# Antibody substitutions at the surface of a VOC domain protein

The binder covers a patch of strands and an adjoining loop on a VOC domain-containing protein from Actinomycetes. The strands present nonpolar side chains alongside an arginine and a glutamate, while the loop offers an asparagine, an aspartate and a tyrosine. The binder is an antibody Fv, made of a heavy and a light variable domain.

Target sequence: MAAMTLALGMITVDALAPAPLATWWADQLGGRIVEENDGYFVVVAVGEGTPLFAFQQVEDPTPGKNRIHLDLTTDDLESEVERLVAAGATKIADREMPGFAWVTLADPDGNQFCVSARHEAEATS

Starting design: VH: EVQLVQSGAEVKKPGSSVKVSCKASGYKFEYSAHSWVRQAPGQGLEWMGEINLVYGTIYYAQKFQGRVTITADESTSTAYMELSSLRSEDTAVYYCARDSFVLLAIMYWGQGTLVTVSS VL: NFMLTQPHSVSESPGKTVTISCTRSSGSISDGHVQWYQQRPGSAPTTVIYRDKRRNSGVPDRFSGSIDSSSNSASLTISGLKTEDEADYYCQSRDSSTLHAVFGGGTKLTVL

Co-folded model of the target and the binder:
């Protein structure tokens, strides 16, 4: 048998109301809901090689700034940020370094995440 | 609306094999897990095994190890259970069921397939 | 593996409350979540309770599930009993080490 290593199978977000948040993220990531479980535990599949993204009902989600941030990439940062805000995200901050820019946003539940443009050196075509 | 539609009733002779199909609809089959459960006449429910397409795992109850084979065909969204070396005590209704792969609970059941083993 | 023991039968009058027990033979009842299935005569089972106490979609709130660690058991409680509740009821849990499912022997509920 080969040695076992950890694999990232699922990222789970605590929410008061998982179903609307799961639907929002499924829309933004081009994913689909694969389990609903009466809204108690909602699972989104995004694609091959990507961890499942899940939303679990809790009575008291951790308040304040989330300690884990998703870092997402897109082809056109300005257009994607505009689309995300129109879809219900809140823009928090623009950030940049030489040759690198990103935007921090919050989802409808206030969980912060970052979006950056894909670099040409990272793309395989 | 999740649906699980099983193949029709079968009459088999001792020593033969049976393969029961379970056609799924209303969900993404590749993101699912399925259990097989049987019920002999007048008896309770007996778990036979599970296939989990999310993690690529298959479990068989010890009682059926070596006689049962559980498979799936993603192109037709169909799960299968094959039981070999049939005996009269294998006469039962065979159910397929969809499990929640995160909650590990059976959430939906097929209509059942009667398999009668007689000479 | 462990066994789950249920009473063979229970009966009660319409409008009353019935409790069906499910006792685990070895290890803790809390080591695996408990599901409850209803099976009417001639029909496939349906899931009524999952994860100890969650009602499945469409299940009336007069159905409830609970865990009692002191007696190492789970219970299904049906209040406001109706004649349509007459069925066989099965508890189920999983062995935490093998992940194999284990069913209780079933309880026939009669509504007099």
């Amino acid at each position: 048998m080969a040695a076992m290593t950890l694999a990232l199978g699922m990222i789970t977000v605590d929410a008061l109301a998982p179903a609307p948040l799961a639907t929002w993220w499924a829309d933004q990531l081009g994913g689909r809901i694969v389990e609903e479980n009466d809204g108690y535990f909602v699972v989104v599949a995004v694609g091959e090689g990507t961890p499942l993204f899940a939303f679990q009902q809790v009575e008291d989600p951790t308040p304040g700034k989330n300690r884990i941030h998703l870092d997402l990439t897109t082809d056109d940062l300005e257009s994607e940020v505009e689309r995300l805000v129109a879809a219900g995200a809140t823009k928090i901050a623009d950030r940049e370094m030489p040759g690198f820019a990103w935007v921090t946003l919050a989802d409808p539940d206030g969980n912060q995440f970052c979006v950056s443009a894909r670099h040409e050196a990272e793309a395989t075509s | 609306e999740v649906q699980l539609v099983q193949s029709g009733a079968e009459v088999k002779k001792p020593g033969s094999s049976v393969k029961v199909s379970c056609k799924a609809s209303g969900y993404k089959f590749e993101y699912s897990a399925h259990s097989w459960v049987r019920q002999a006449p007048g008896q309770g429910l007996e778990w036979m095994g599970e296939i989990n397409l999310v993690y690529g795992t298959i479990y068989y109850a010890q009682k059926f190890q070596g006689r049962v084979t559980i498979t799936a065909d993603e192109s037709t969204s169909t799960a299968y259970m094959e039981l070999s070396s049939l005996r009269s005590e294998d006469t039962a209704v065979y159910y397929c069921a969809r499990d929640s792969f995160v909650l590990l609970a059976i959430m939906y059941w097929g209509q059942g397939t009667l398999v009668t083993v007689s000479s | 593996n462990f066994m789950l023991t249920q009473p063979h039968s229970v009966s009660e009058s319409p409008g009353k409350t019935v409790t069906i027990s499910c006792t685990r033979s070895s290890g803790s009842i809390s080591d695996g979540h408990v599901q409850w299935y209803q099976q009417r005569p001639g029909s496939a089972p349906t899931t009524v309770i999952y994860r100890d106490k969650r009602r499945n979609s469409g299940v009336p709130d007069r159905f409830s599930g609970s865990i009692d660690s002191s007696s190492n058991s789970a219970s299904l409680t049906i209040s406001g009993l109706k004649t349509e509740d007459e069925a066989d009821y099965y508890c189920q849990s999983r062995d935490s080490s093998t992940l194999h499912a284990v069913f209780g022997g079933g309880t026939k509920l009669t509504v007099l």

All the structures here are computer models, and every outcome comes from a prediction about the interface, with nothing measured in the laboratory. Residues are numbered sequentially along each chain, not by an antibody scheme, and binder residues are marked heavy or light. Each design is built on and compared with the baseline, meaning the best design so far, which at first is the starting design.

1. What happens when heavy Y31T, heavy V102M and light R54W are made together? Heavy Y31, in CDR-H1, lies against target V34, A45 and L52. Heavy V102, in CDR-H3, meets target M10 and F41, and light R54, in CDR-L2, rests on target Y40. The design ranks lower, and the baseline stays. The model cannot place this variant on the target with confidence, so its contacts are unknown. Threonine may cover too little of the nonpolar patch, or the other new side chains may fit poorly, but the three effects cannot be separated.

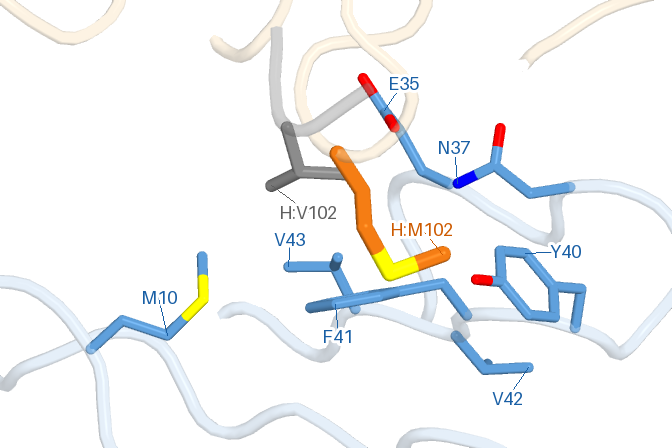
Heavy V102M is laid onto the earlier design's pose near target M10, F41 and V43, with the old side chain in gray, the new one in orange and target residues in blue. These views use one predicted model apiece and draw its polar contacts as dashes; the text counts only contacts that most of the models share.

2. How does heavy F101H fare? This CDR-H3 phenylalanine sets its ring against target E35 and L52, and its backbone forms a hydrogen bond with E35. Computed binding goes down, so the substitution is dropped. No reliable arrangement of the complex emerges. Histidine keeps a flat ring but is much more polar, which may be unwelcome beside a target leucine.

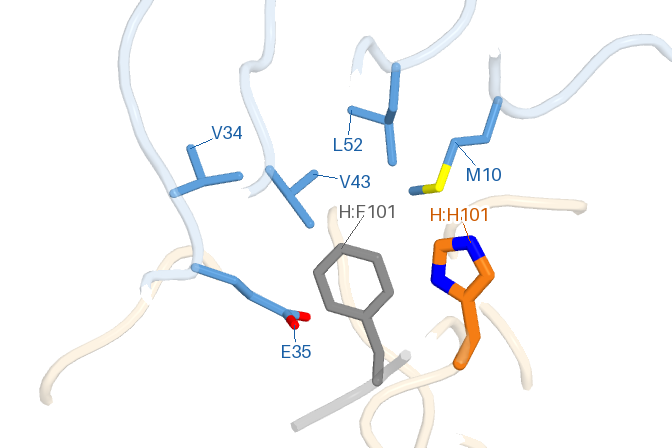
Heavy F101H is shown with target V34, E35 and L52.

3. What does tyrosine do at the same position, in heavy F101Y? The substitution adds a hydroxyl to the ring that touches target E35 and L52. It is expected to reduce affinity, and the baseline keeps phenylalanine. The placement of the binder is again uncertain. Together with the histidine result, this suggests that polar atoms suit the site poorly, perhaps because they give up water without finding a partner.

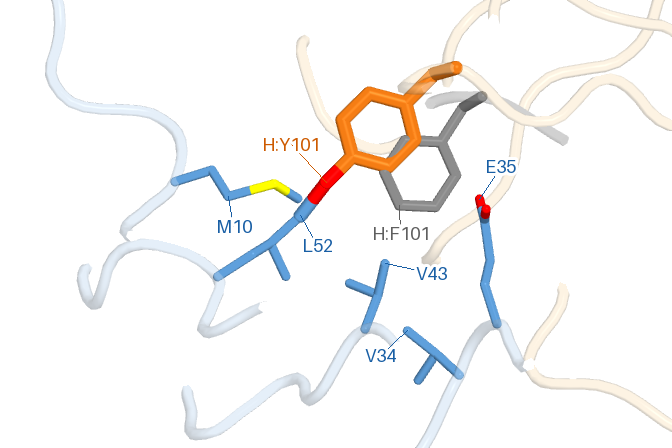
Heavy F101Y appears beside target V34, E35 and L52.

4. What follows from combining heavy S100G, heavy L103F and light R54N? In CDR-H3, heavy S100 hydrogen-bonds to target E35, and heavy L103 sits among target N37, Y40 and F41. Light R54 also touches target Y40. The combination is expected to hurt and is set aside. There is no dependable structure to inspect. Glycine removes a hydroxyl and loosens the backbone, phenylalanine needs more room than leucine, and asparagine has less reach than arginine, so any of them could contribute.

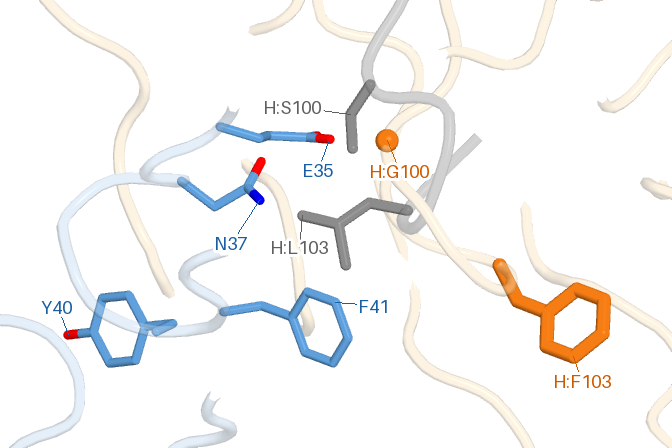
Heavy L103F and heavy S100G are drawn with target E35, N37, Y40 and F41.

5. How does the interface respond to heavy S100K? The serine hydrogen-bonds to target E35, and lysine would bring a positive charge toward that acidic residue. This design ranks lower than the baseline, which is retained. Its bound geometry is unresolved, but a plausible reading is that lysine is too long for a place where serine makes a close polar contact. Opposite charges still need room to pair.

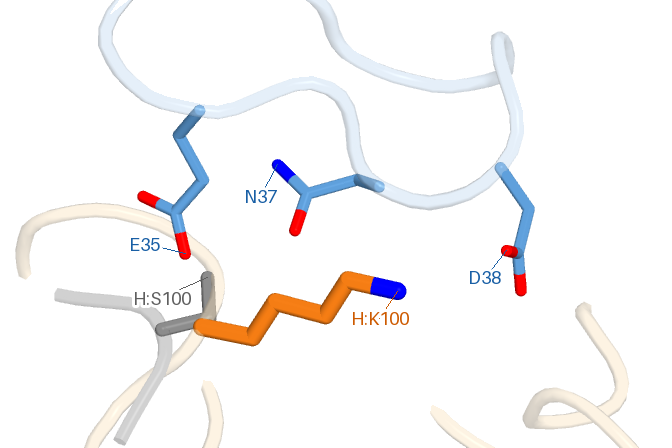
Heavy S100K is shown near target E35, N37 and D38.

6. What difference does one extra carbon make, in heavy V102I? The valine contacts target M10 and F41, both on strands. Computed binding falls, and valine stays. The prediction does not settle on a trustworthy complex. Since both residues are nonpolar and branch next to the backbone, size is the likeliest explanation.

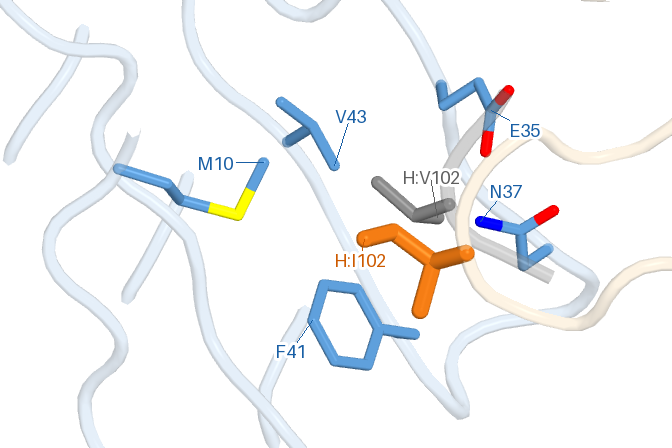
Heavy V102I is drawn among target M10, F41 and V43.

7. Where does a design with heavy Y31I, heavy S100K and light Y50S rank? Heavy Y31 covers target V34, A45 and L52, and heavy S100 bonds to target E35. Light Y50, a framework residue, hydrogen-bonds to target D38 and to the backbone of target N37. The design ranks lower, and none of its substitutions is kept. Its contacts cannot be read with any certainty. Heavy S100K is already unfavorable alone, so the result says little about either tyrosine, although serine is probably too short to make the bonds of light Y50.

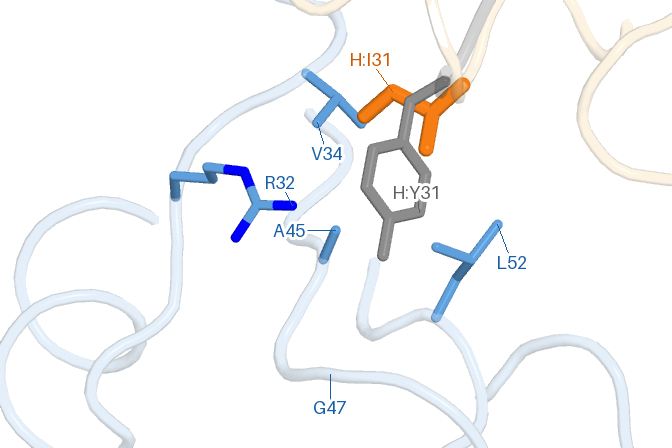
Heavy Y31I is laid onto the earlier design's pose beside target V34, A45 and L52.

8. What comes of reversing a charge, in heavy K28D? This CDR-H1 lysine lies against target R32 and V34, with its positive charge close to that of the arginine. The substitution is expected to enhance affinity greatly, and the design becomes the baseline. Aspartate still touches both residues and now forms a salt bridge with target R32, the residue that heavy E30 pairs with in the starting design. The gain is probably so large because a single change removes a repulsion and supplies an attraction.

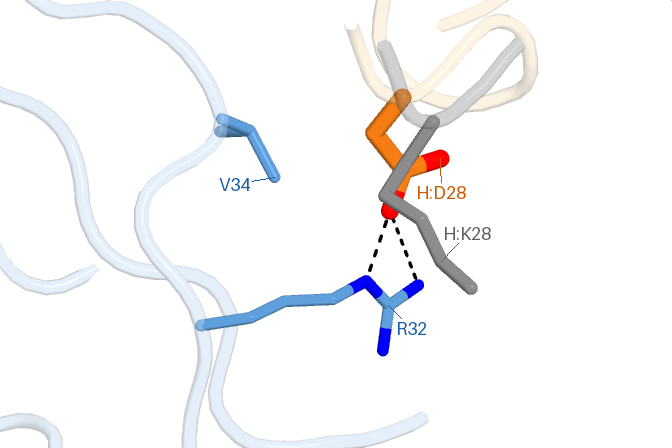
Heavy K28D is shown with target R32 and V34.

9. Does moving a branch point matter, as in heavy L103I? The leucine nestles against target N37, Y40 and F41. Computed binding is about the same, and the baseline keeps leucine. Isoleucine touches the same residues, and heavy S100 gains a hydrogen bond to target N37 without a clear benefit. The site appears to accept either shape of a medium-sized aliphatic side chain.

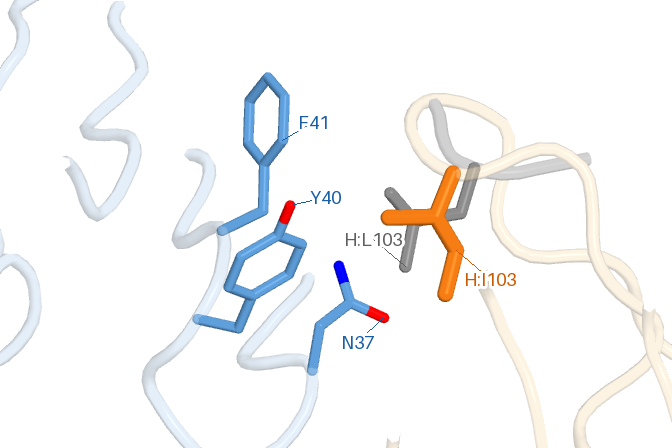
Heavy L103I appears with target N37, Y40 and F41.

10. What is the effect of an aliphatic side chain, in heavy F101I? In the current baseline, the phenylalanine touches target V34, E35 and L52, and its backbone bonds to E35. The substitution is expected to help, and it joins heavy K28D in a new baseline. Isoleucine keeps the backbone bond but loses the ring's packing, while heavy Y55 comes into contact with target G9. These contacts do not readily explain the gain. Given the histidine and tyrosine results, though those come from an earlier baseline, the position seems to favor a nonpolar residue without needing a ring.

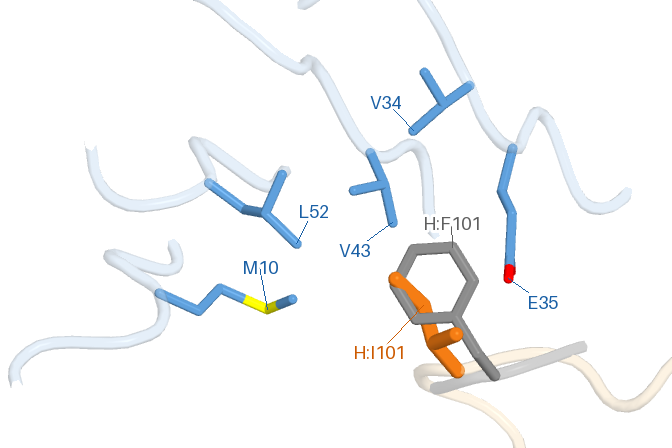
Heavy F101I is drawn beside target V34, E35 and L52.

11. How does heavy V102M behave on its own? The valine now rests against target M10, F41 and V43. Predicted binding goes down, leaving the baseline unchanged. Methionine keeps those neighbors and extends to target A54 and Q56. Light Y50 and light R51 pick up target F41, but heavy L103 and light R51 lose touch with target Y40. The longer side chain may shift the binder against the target loop. As with isoleucine, exceeding the size of valine appears costly, even when it adds contacts.

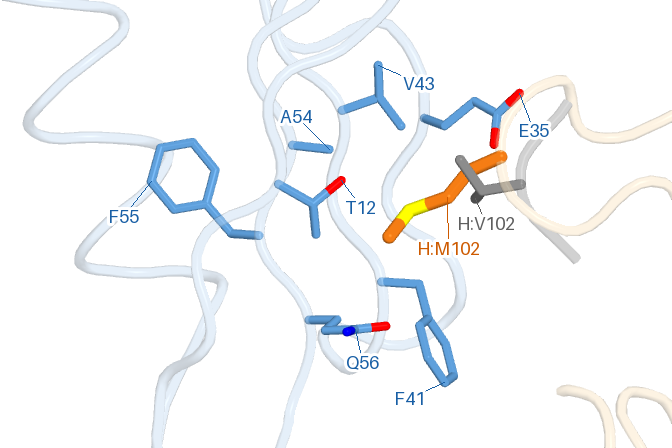
Heavy V102M is shown among target F41, V43, A54 and Q56.

12. What does a tryptophan bring, in heavy L103W? The leucine it replaces contacts target N37, Y40 and F41. The design ranks far lower and is not carried forward. Tryptophan hydrogen-bonds to target N37 and lies against N37 and F41, but no longer meets Y40. Heavy V102 also loses target M10 and V43, and heavy Y55 loses target G9. The bulky ring probably props CDR-H3 away from the strands, a cost that its hydrogen bond does not repay.

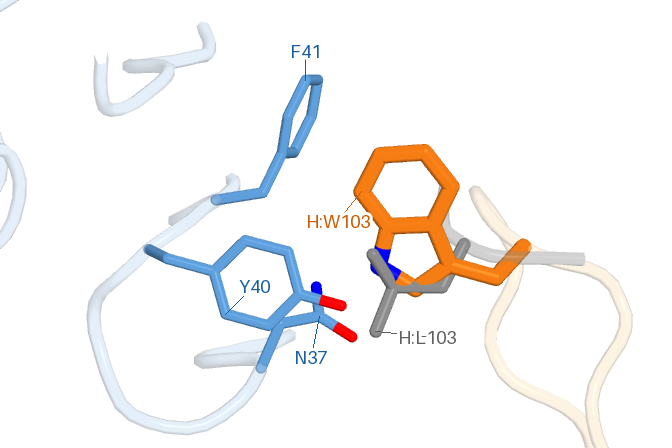
Heavy L103W is drawn with target N37, Y40 and F41.

13. What results from heavy D99V, light G32S and light N56H together? Heavy D99, in CDR-H3, only grazes target E35, and light N56, in CDR-L2, is similarly marginal at target D38. Light G32, in CDR-L1, has no consistent contact. Computed binding goes up sharply, and all three substitutions enter the baseline. Light H56 lies against target D38 and hydrogen-bonds to it, while heavy V99 remains peripheral and light S32 stays off the interface. Heavy S100 gains a hydrogen bond to target N37 and light Y50 regains one to target D38, although heavy Y55 leaves target G9. Both a closer hold on the loop and the removal of a negative charge near target E35 are plausible causes, but no design isolates either.

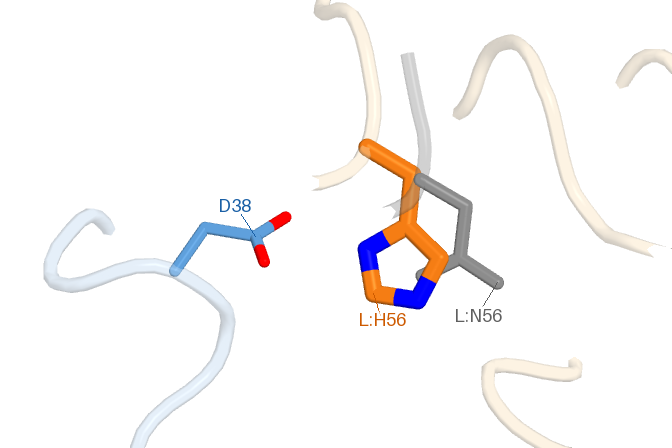
Light N56H is shown next to target D38.

14. What happens when heavy L104K adds a charge to CDR-H3? This leucine makes no lasting contact with the target. Predicted affinity is essentially unchanged, so the baseline stands. Lysine does not engage the target either, which probably explains why so different a side chain is tolerated.

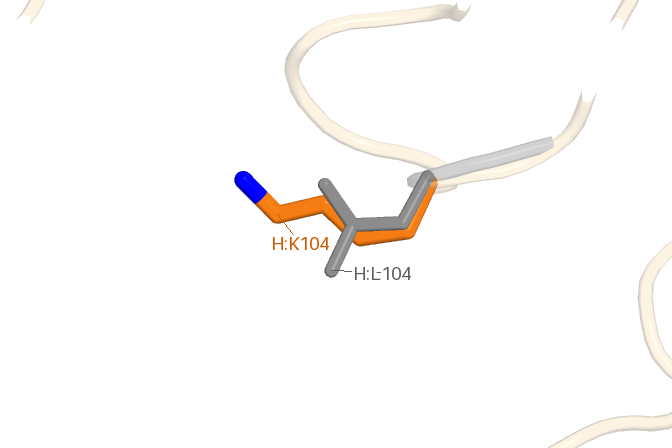
Heavy L104K is shown with no target residue close enough to be drawn.

15. How do heavy A33G, heavy V54L and heavy L104Y perform as a set? Heavy V54, in CDR-H2, just brushes target L52, while heavy A33, in CDR-H1, and heavy L104 have no persistent target partner. The set is expected to reduce affinity and is left out. The new residues are as peripheral as the old ones, yet heavy S100 loses its hydrogen bond to target N37. An indirect change in loop shape is possible, but the contacts do not reveal which substitution is responsible.

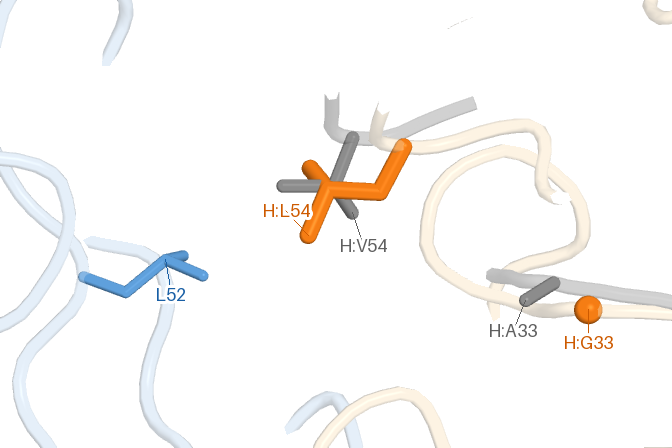
Heavy V54L and heavy A33G are drawn with target L52.

The best design overall is design 13, which carries heavy K28D, D99V and F101I with light G32S and N56H. It ranks far higher than the starting design, and its interface is predicted with confidence.

Final design: VH: EVQLVQSGAEVKKPGSSVKVSCKASGYDFEYSAHSWVRQAPGQGLEWMGEINLVYGTIYYAQKFQGRVTITADESTSTAYMELSSLRSEDTAVYYCARVSIVLLAIMYWGQGTLVTVSS VL: NFMLTQPHSVSESPGKTVTISCTRSSGSISDSHVQWYQQRPGSAPTTVIYRDKRRHSGVPDRFSGSIDSSSNSASLTISGLKTEDEADYYCQSRDSSTLHAVFGGGTKLTVL

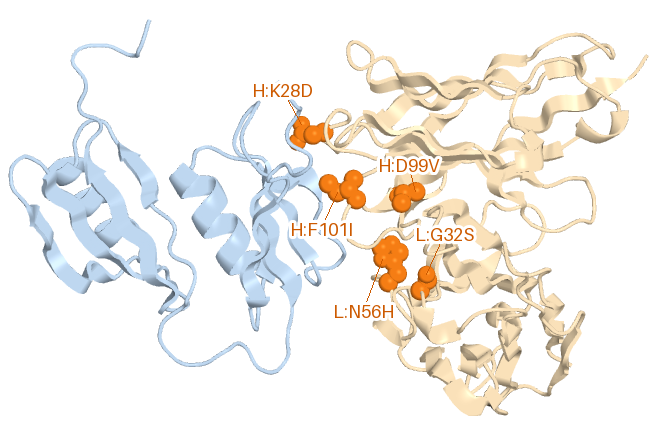
The whole final complex has the target in pale blue and the binder in pale orange, with the side chains that differ from the start as orange spheres.

Along the target's strands, the predictions favor acidic residues facing target R32, with heavy D28 and E30 both forming salt bridges. Heavy Y31 covers target V34, A45 and L52, although it is only ever replaced in combination with other changes. Heavy R98 hydrogen-bonds to the backbone of target V34, and the backbone of heavy I101 bonds to target E35.

In CDR-H3 they favor modest side chains: serine at heavy 100 to bond with target E35 and N37, nonpolar isoleucine at heavy 101, valine at heavy 102 against target M10, F41 and V43, and leucine or isoleucine at heavy 103. At the target's loop, the favored design offers hydrogen bonds to target D38 from light Y50, light H56 and the backbone of light S57, while light R51 and R54 lie against target Y40.

The predictions argue against lysine at heavy 28 or 100, polar rings at heavy 101, side chains larger than valine at heavy 102 and tryptophan at heavy 103. On this surface, matching charge at target R32 and keeping the contact residues of CDR-H3 compact is expected to serve a binder better than adding bulk.